The target was the terminase small subunit: MPMLDGLEDAGRIVGRQEQATQKLIKGFMEGREPNAIAAFICESMISLAQNIDAQNAKGREISRNMTSLLGYVQQLQSIYEDSPDDGDDELAELVKDSKA

The starting binder was an antibody Fv: VH: QVQLQESGPGLVKPSETLSLTCTVSGFSVSFFDWHWVRQAPGKGLEWLGVIDLKRKTNYNTPFTSRLTISVDTSKNQFSLKLSSVTAADTAVYYCAREMKHYFGHWGQGTLVTVSS VL: EIVLTQSPDFQSVTPKEKVTITCRASQSVGKRLHWYQQKPDQSPKLLIKHASTLQSGIPSRFSGSGSGTDFTLTINSLEAEDAATYYCQQNNGYPVTFGQGTKLEIK

Predicted complex (target, then binder):
Amino acid sequence: MPMLDGLEDAGRIVGRQEQATQKLIKGFMEGREPNAIAAFICESMISLAQNIDAQNAKGREISRNMTSLLGYVQQLQSIYEDSPDDGDDELAELVKDSKA
Amino acid sequence: QVQLQESGPGLVKPSETLSLTCTVSGFSVSFFDWHWVRQAPGKGLEWLGVIDLKRKTNYNTPFTSRLTISVDTSKNQFSLKLSSVTAADTAVYYCAREMKHYFGHWGQGTLVTVSS
Amino acid sequence: EIVLTQSPDFQSVTPKEKVTITCRASQSVGKRLHWYQQKPDQSPKLLIKHASTLQSGIPSRFSGSGSGTDFTLTINSLEAEDAATYYCQQNNGYPVTFGQGTKLEIK
């Protein structure tokens, strides 16, 4: 039992959709200040991504869950729509400038 | 607003393991890269290591054999364990959140003294 | 390992004067060079990110410049509250490294 708990954090259950969703949340949020609604949406996105991976592994239909996940992404973007800070476009520009 | 707070014993005996926890509030610990930095009294800042969102770690070279950084998502914490400590490990220990390659949020720091 | 060397190590400065602190990297870090201020018994505080971008809430008398290996932090009109130790930090390659620090005191 204790051995399995330690190995859990080594990514043993993290599927493809969950990994993609984690990267999206990191990229979108790392230059922004979270609020309670954004935090709730991000946790919901992870839960949904985990469900998508589980259903996909069983060969089941995932299109409704994908639509729901994309809806949460849109809601997250809407929360920060009027907050122009170091978003994805600005981060891409900084990375491009720093490759010199 | 993200806030970080270090906690743990302020006194550790030589040869024992130094164990610290950083409690994160304001967002999930699961989504960012988390760092430990220390500062010996009167000295500069020394980076210890990082744990990323995939739980992959990278440790500064002198610490690779003694340092473990881990995450506990249920408590929204990440932790540091430094084994086989000596007086040279006496320092203020800071946790920090990486934002776009810089450290935008820091804990207040906790002094750990290694003494017999 | 990318070594950051700051200059000077220490400087005693008259208020209202311009202060320049340099940071030289042993290899290119692009613009992934950041500046922190630390006062006694406090955590480091971010001043400048990505070589030249002023952090929100930091007075405009602070500015940064440089790219690659040579970086400068400038305080255009020193205030008494600016007495502190200043560190540069790179995060272009692991290990993350800091400069040795520059301590500013007020005459």
């Amino acid at each position: 039992m204790p051995m399995l708990d330690g190995l859990e954090d080594a990514g043993r259950i993290v599927g493809r959709q969950e990994q993609a969703t984690q990267k999206l949340i990191k990229g979108f949020m790392e230059g922004r200040e979270p609020n309670a609604i954004a935090a709730f949406i991000c946790e919901s996105m992870i839960s949904l991504a985990q469900n998508i991976d589980a259903q996909n592994a069983k060969g089941r239909e995932i299109s409704r869950n994908m639509t729901s996940l994309l809806g949460y992404v849109q809601q997250l973007q809407s929360i920060y729509e009027d907050s122009p800070d170091d978003g994805d476009d600005e981060l891409a520009e900084l990375v491009k400038d720093s490759k010199a | 607003q993200v806030q970080l707070q270090e906690s743990g014993p302020g006194l550790v005996k030589p040869s024992e393991t130094l164990s610290l926890t950083c409690t994160v509030s304001g967002f999930s610990v699961s989504f960012f890269d988390w760092h430990w930095v220390r500062q010996a009294p009167g000295k500069g800042l020394e980076w210890l290591g990082v744990i990323d969102l995939k739980r992959k770690t990278n440790y500064n070279t002198p610490f690779t054999s003694r340092l473990t950084i881990s995450v506990d998502t249920s408590k929204n914490q990440f932790s540091l364990k430094l084994s086989s400590v000596t007086a040279a490990d006496t320092a203020v220990y800071y946790c920090a959140r990486e934002m776009k390659h810089y450290f935008g949020h820091w804990g207040q720091g906790t002094l750990v003294t290694v003494s017999s | 390992e990318i070594v950051l060397t700051q200059s000077p190590d220490f400087q005693s400065v008259t208020p209202k004067e311009k202060v320049t602190i340099t940071c030289r990297a042993s290899q290119s870090v692009g613009k992934r060079l950041h500046w922190y201020q630390q006062k006694p018994d406090q955590s480091p505080k971010l001043l400048i990110k990505h070589a030249s971008t002023l952090q929100s809430g930091i007075p405009s008398r602070f500015s940064g410049s440089g790219s690659g290996t040579d970086f400068t932090l400038t305080i255009n009109s020193l205030e008494a509250e600016d007495a502190a130790t200043y560190y540069c930090q790179q995060n272009n390659g692991y290990p993350v490294t800091f400069g040795q620090g520059t301590k500013l005191e007020i005459k």

The site centred on a target helix carrying Gln22, Lys23, Ile25, Lys26, Met29 and Glu30, the following loop from Gly31 to Pro34, and a helical face bearing Ala39, Cys42, Glu43 and Ile46. An acidic stretch around target Asp86 lay at its edge. The antibody's heavy chain made nearly all the starting contacts. Numbering is sequential along each chain and follows no antibody scheme. All structures and changes in binding described here were computed, and none was measured.

The first mutant, heavy-chain p.Met99Lys, was predicted to bind far worse than the start. This CDR-H3 methionine had rested against target Glu30 and Gly31, where the helix gives way to the loop. A lysine beside a glutamate might look attractive, but the mutant had no reliable bound pose. The spot may need methionine's uncharged packing surface more than another charge.

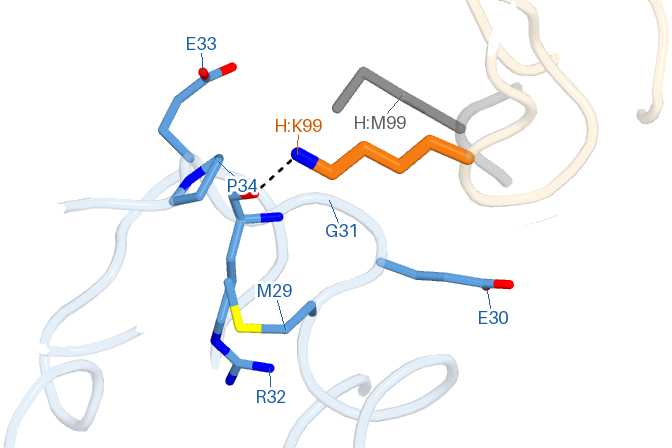
Heavy-chain p.Met99Lys is shown near target Glu30 and Gly31, with the old side chain in gray, the new one in orange and target residues in blue. Here and below, any dashes link polar atoms that lie close in one sampled model; a bond that most other predictions lack is treated as absent in the text.

Light-chain p.His50Val was predicted to be neutral, and the start remained the running best. Neither residue at this CDR-L2 position touched the target consistently. Elsewhere, light-chain Arg32 gained a salt bridge to target Glu90, while heavy-chain Phe31 and Lys100 lost some packing.

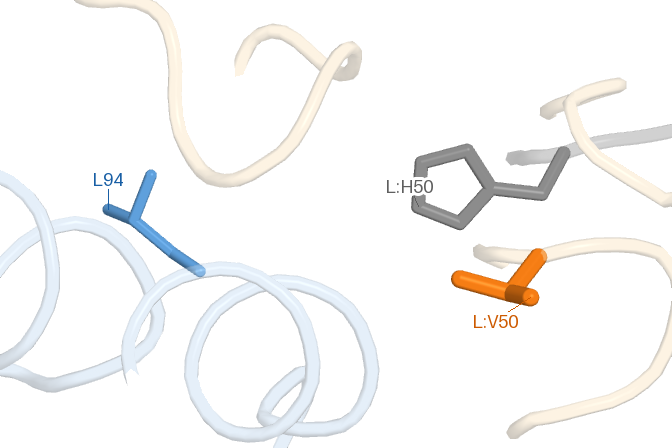
Light-chain p.His50Val is shown with target Leu94.

With heavy-chain p.Phe27Trp, predicted affinity fell sharply. The CDR-H1 phenylalanine had occupied a hydrophobic patch formed by target Ile25, Met29, Pro34, Ala39 and Cys42. The tryptophan mutant could not be placed with confidence, perhaps because its larger ring system did not fit among those residues.

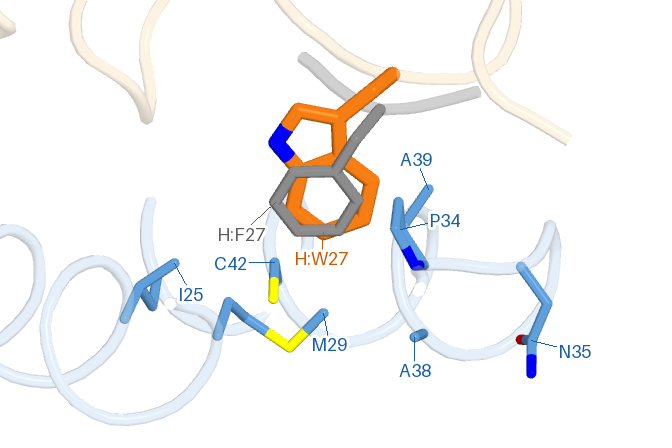
Heavy-chain p.Phe27Trp is shown among target Ile25, Met29, Pro34, Ala39 and Cys42.

Heavy-chain p.Phe32Arg was predicted to be strongly deleterious. Phe32, also in CDR-H1, had lain against target Met29 and Glu30, and no dependable complex emerged with arginine. Although arginine could in principle pair with the glutamate, losing a nonpolar partner for the methionine probably mattered more.

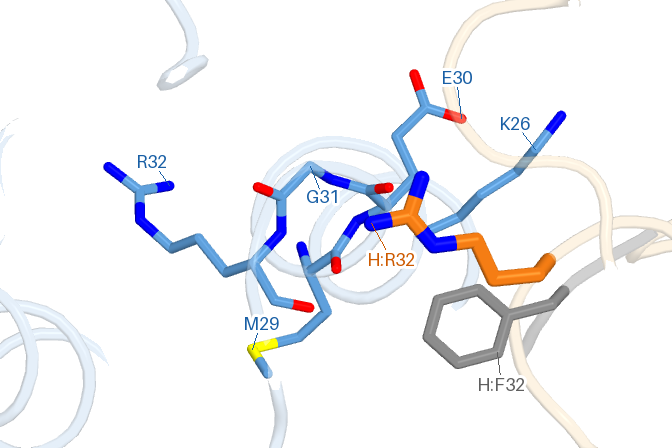
Heavy-chain p.Phe32Arg is overlaid on the earlier design's pose, near target Lys26, Met29 and Glu30.

Heavy-chain p.Leu53Val left predicted affinity about where it was and was not kept. The CDR-H2 leucine had touched target Gln22 and Lys26. The shorter valine reached only Lys26, and the binder shifted on the target, which suggested that leucine's contact with Gln22 was worth little or was easily compensated.

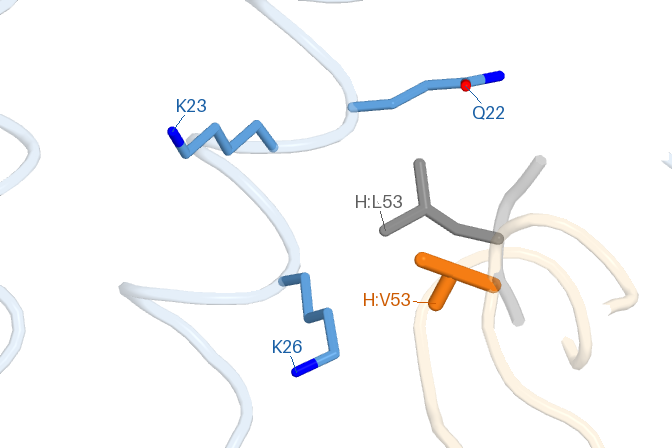
Heavy-chain p.Leu53Val is shown beside target Gln22, Lys23 and Lys26.

Heavy-chain p.Leu53Tyr was predicted to bind better and became the running best. Tyrosine kept the contacts with target Gln22 and Lys26 and added one with Lys23. Lysines have long hydrocarbon stems beneath their charged tips, and a broad aromatic ring lying across those stems was a plausible source of the gain.

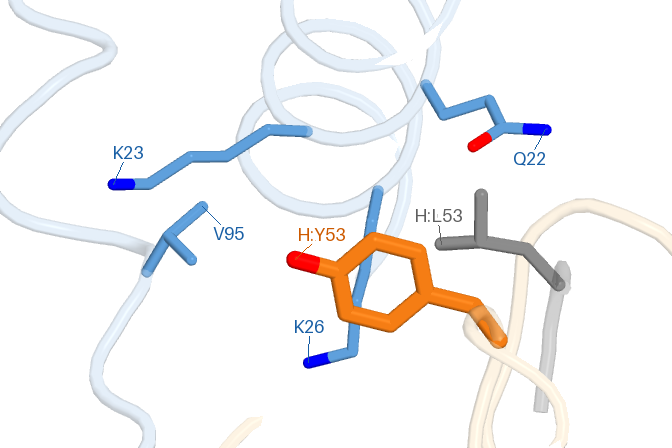
Heavy-chain p.Leu53Tyr is shown with target Gln22, Lys23, Lys26 and Val95.

On that background, heavy-chain p.Tyr102Phe made no appreciable difference to predicted binding and was set aside. This CDR-H3 ring had no lasting target contact with or without its hydroxyl. A salt bridge appeared between heavy-chain Arg55 and target Asp9, but brought no evident advantage.

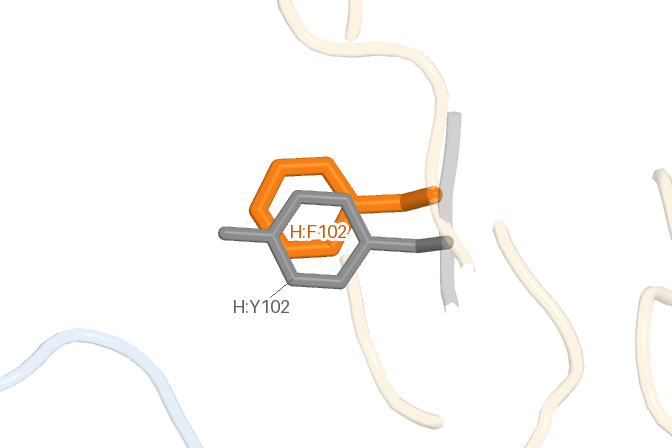
Heavy-chain p.Tyr102Phe is shown with no target residue near enough to draw.

Predicted affinity rose with heavy-chain p.Ser30Lys, which joined Tyr53 in the running best. The CDR-H1 serine had made no stable contact, whereas the longer, positively charged lysine formed a salt bridge with target Glu43. That new pairing apparently outweighed the loss of packing between heavy-chain Met99 and target Gly31.

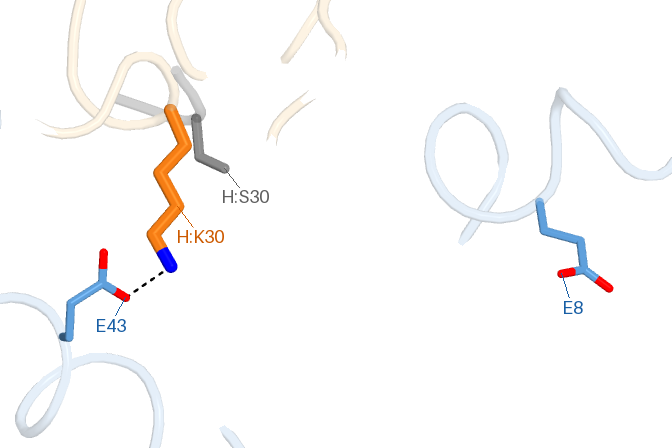
Heavy-chain p.Ser30Lys is shown with target Glu8 and Glu43.

The heavy-chain p.Tyr53Arg mutant was expected to be a much weaker binder. Tyrosine had fitted against target Gln22, Lys23 and Lys26, but arginine gave no trustworthy pose. Placing a positive charge beside two lysines was likely to be repulsive, although there were no reliable new contacts to confirm this.

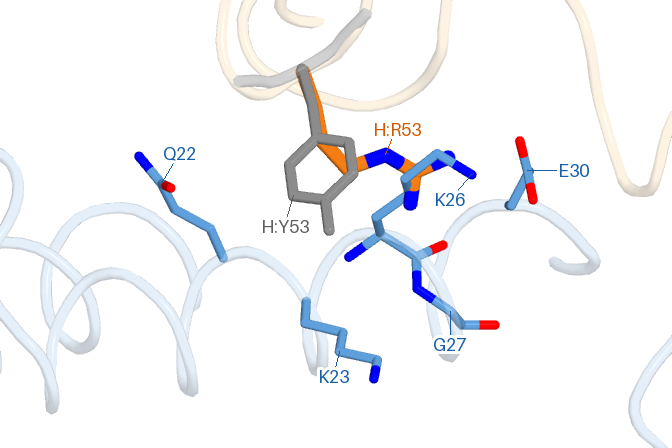
Heavy-chain p.Tyr53Arg is overlaid on the earlier design's pose, beside target Gln22, Lys23 and Lys26.

Light-chain p.Gly30Met was predicted to be neutral and was not carried forward. Glycine at this CDR-L1 position had not engaged the target in any sustained way, and adding a long side chain did not change that. Heavy-chain Met99 lost its packing against target Glu30 at no apparent cost.

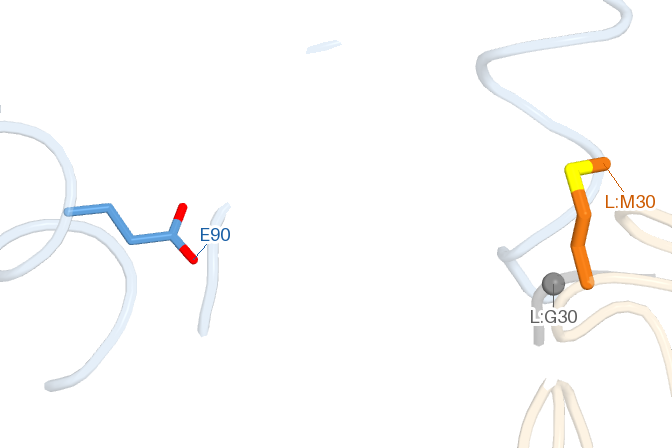
Light-chain p.Gly30Met is shown with target Glu90.

Heavy-chain p.Tyr53His was predicted to bind worse than the running best. The smaller ring held on to target Lys26 but lost Gln22 and Lys23, and the pose moved. Heavy-chain Arg97 gained a hydrogen bond to the backbone of target Arg32, and heavy-chain Met99 gained packing with target Gly31 and Arg32. These additions seemed insufficient to replace tyrosine's coverage of the helix.

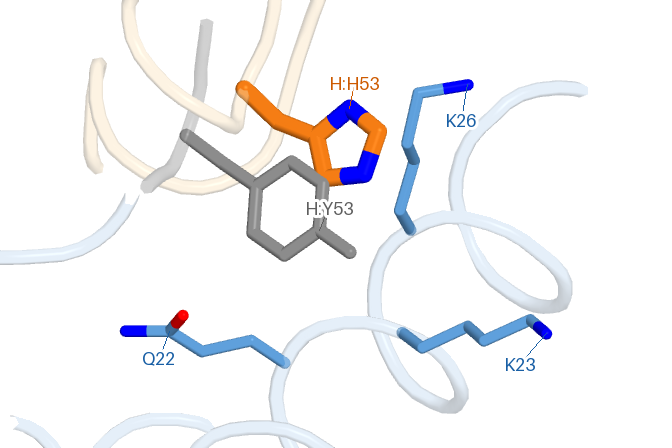
Heavy-chain p.Tyr53His is shown next to target Gln22, Lys23 and Lys26.

Heavy-chain p.Phe32Leu was predicted to be highly beneficial, and it entered the running best alongside Lys30 and Tyr53. Leucine touched target Met29 and Glu30 just as phenylalanine had, so the visible differences lay elsewhere. Heavy-chain Arg97 gained hydrogen bonds to the backbone of target Glu30 and Arg32, plus a salt bridge with target Glu33. Heavy-chain Asp33 no longer sat close to the like charge of target Glu30, while heavy-chain Lys100 lost a backbone hydrogen bond to that glutamate. One reading is that a smaller side chain, still hydrophobic, let the neighbouring polar groups settle more favorably against the target.

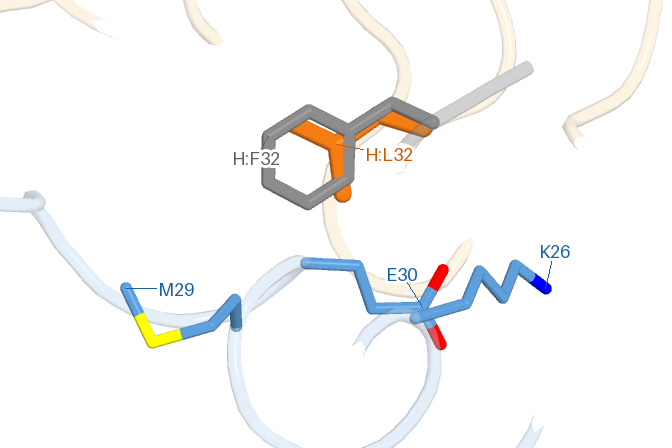
Heavy-chain p.Phe32Leu is shown near target Lys26, Met29 and Glu30.

When heavy-chain p.Tyr53His was tried on this new background, predicted affinity fell. Histidine now retained both target Gln22 and Lys26, and heavy-chain Lys100 picked up a contact with target Gly87. Target Lys23 was still out of reach, which supported the idea that tyrosine's value lay partly in covering it.

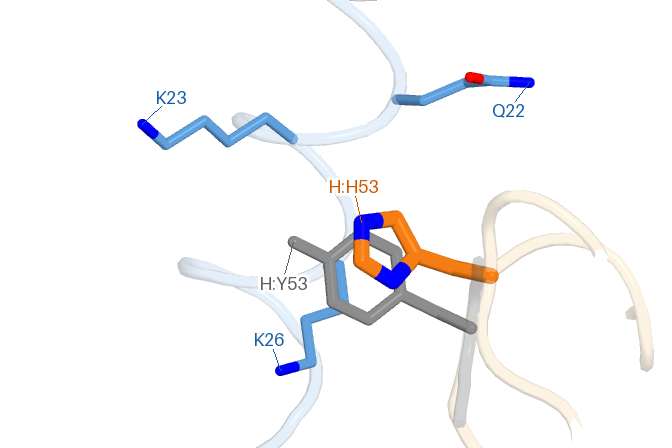
Heavy-chain p.Tyr53His is shown with target Gln22, Lys23 and Lys26.

Heavy-chain p.Phe31Leu was predicted to be deleterious. The CDR-H1 phenylalanine had spanned target Ile25, Cys42, Glu43 and Ile46, while leucine touched only the isoleucines. Heavy-chain Gln1, Val2 and Ser28 gained hydrogen bonds, but heavy-chain Leu32 lost its contact with target Glu30, Arg97 its salt bridge to target Glu33, and Lys100 its hydrogen bond to the backbone of target Gly27. The same swap that suited position 32 thus appeared to leave too much surface uncovered next door.

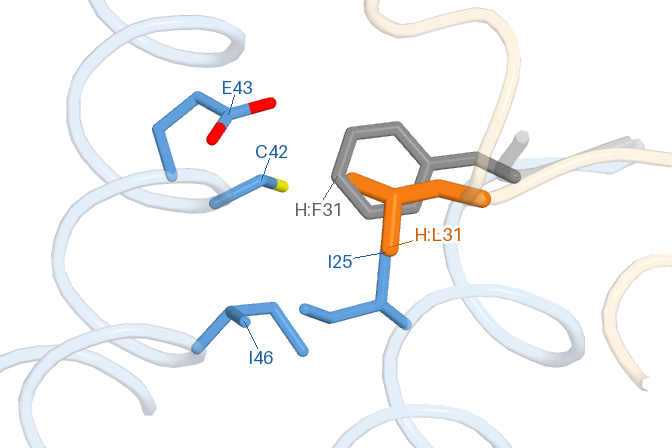
Heavy-chain p.Phe31Leu is shown among target Ile25, Cys42, Glu43 and Ile46.

Predicted affinity dropped steeply with heavy-chain p.Arg97Trp. This CDR-H3 arginine had hydrogen-bonded to the backbone of target Met29, Glu30 and Arg32 and paired with target Glu33. Tryptophan merely leaned on target Pro34, and heavy-chain Lys100 also lost its bond to the backbone of target Gly27. The end of a helix exposes carbonyl oxygens that suit a positive group with several hydrogen-bond donors, a role an indole probably could not fill.

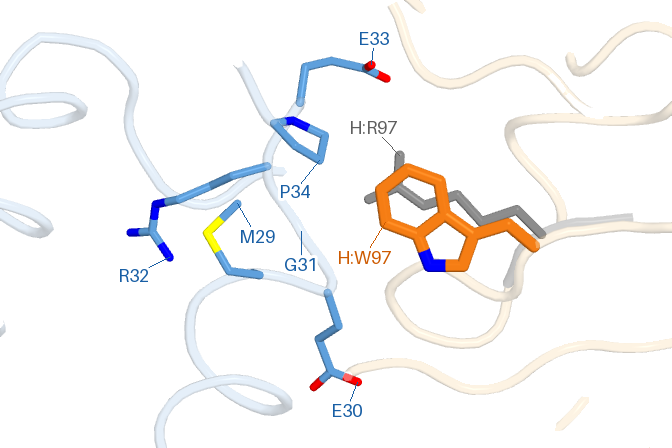
Heavy-chain p.Arg97Trp is shown along target residues Met29 to Pro34.

The heavy-chain p.Lys100Asn mutant was expected to bind about as well as the running best, which kept its lysine. That CDR-H3 side chain had formed salt bridges with target Glu30 and Asp88, packed against both and against Gly31, and bonded to the Gly27 backbone. In a shifted pose, asparagine still touched target Glu30 and made hydrogen bonds to target Asp85 and Asp86, while heavy-chain Arg97 lost its bond to the target Glu30 backbone. One set of polar contacts seemed able to stand in for another.

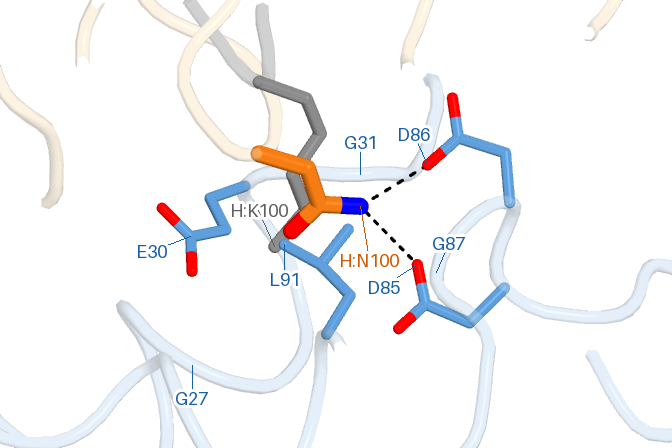
Heavy-chain p.Lys100Asn is shown with target Gly27, Glu30, Gly31, Asp85 and Asp86.

Heavy-chain p.Tyr53Leu, which restored the starting residue, was predicted to bind much worse. Leucine kept target Gln22 and Lys26 but gave up Lys23, the pose changed, and heavy-chain Leu32 came away from target Met29. The penalty was larger than the earlier gain from tyrosine, possibly because Leu32 depended on the pose that tyrosine supported.

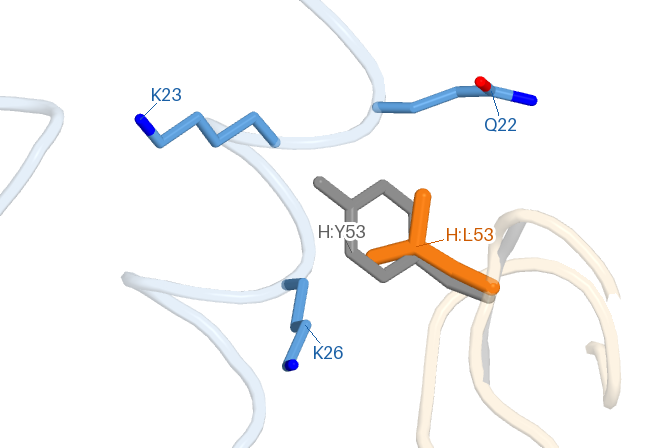
Heavy-chain p.Tyr53Leu is shown beside target Gln22, Lys23 and Lys26.

Heavy-chain p.Phe27Trp, now made on the running best, was predicted to be severely deleterious. This time tryptophan could be placed, and it touched the same target residues as phenylalanine: Met29, Pro34, Ala39 and Cys42. Those contacts did not explain the drop. Heavy-chain Leu32 did lose its packing against target Met29, so the extra bulk may have disturbed the neighbouring fit.

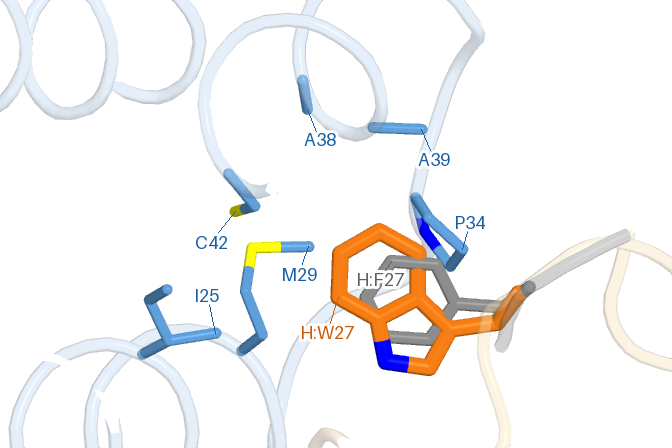
Heavy-chain p.Phe27Trp is shown with target Ile25, Met29, Pro34, Ala39 and Cys42.

The best design overall carried heavy-chain p.Ser30Lys/p.Phe32Leu/p.Leu53Tyr with an unchanged light chain. It was predicted to bind far better than the start, and its interface was modelled with confidence.

Its sequence was: VH: QVQLQESGPGLVKPSETLSLTCTVSGFSVKFLDWHWVRQAPGKGLEWLGVIDYKRKTNYNTPFTSRLTISVDTSKNQFSLKLSSVTAADTAVYYCAREMKHYFGHWGQGTLVTVSS VL: EIVLTQSPDFQSVTPKEKVTITCRASQSVGKRLHWYQQKPDQSPKLLIKHASTLQSGIPSRFSGSGSGTDFTLTINSLEAEDAATYYCQQNNGYPVTFGQGTKLEIK

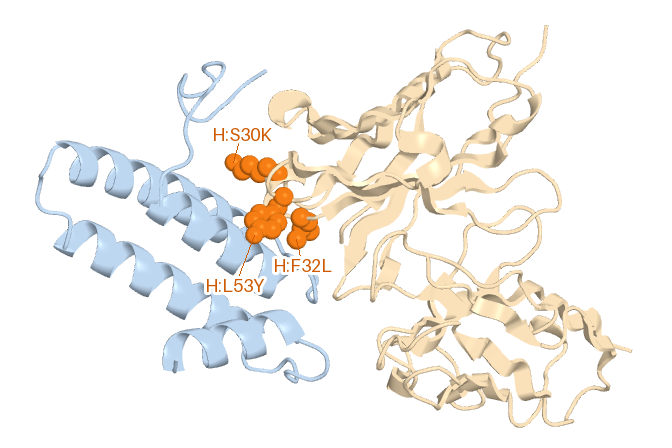
The whole final complex is shown with the target in pale blue, the binder in pale orange and the side chains that differ from the start as orange spheres.

For this target, the predictions favored a closely fitted hydrophobic CDR-H1 with well-placed charges around it. On the heavy chain, that meant phenylalanine at 27 for the patch around target Met29 and Pro34, phenylalanine at 31 to span target Ile25, Cys42, Glu43 and Ile46, and the smaller leucine at 32 against target Met29 and Glu30. Tyrosine was preferred at heavy-chain 53, where it was the only residue seen to reach target Lys23. The favored charges were heavy-chain Lys30 opposite target Glu43 and heavy-chain Arg97 at the helix end and target Glu33. Heavy-chain Asp33 also paired with target Lys26, though it was never varied.

The predictions argued against tryptophan at heavy-chain 27 or 97, leucine at 31, smaller replacements for Tyr53, arginine at 32 or 53, and lysine in place of Met99. Heavy-chain 100 tolerated either lysine or asparagine, and swaps at positions that stayed out of contact with the target left predicted binding essentially unchanged.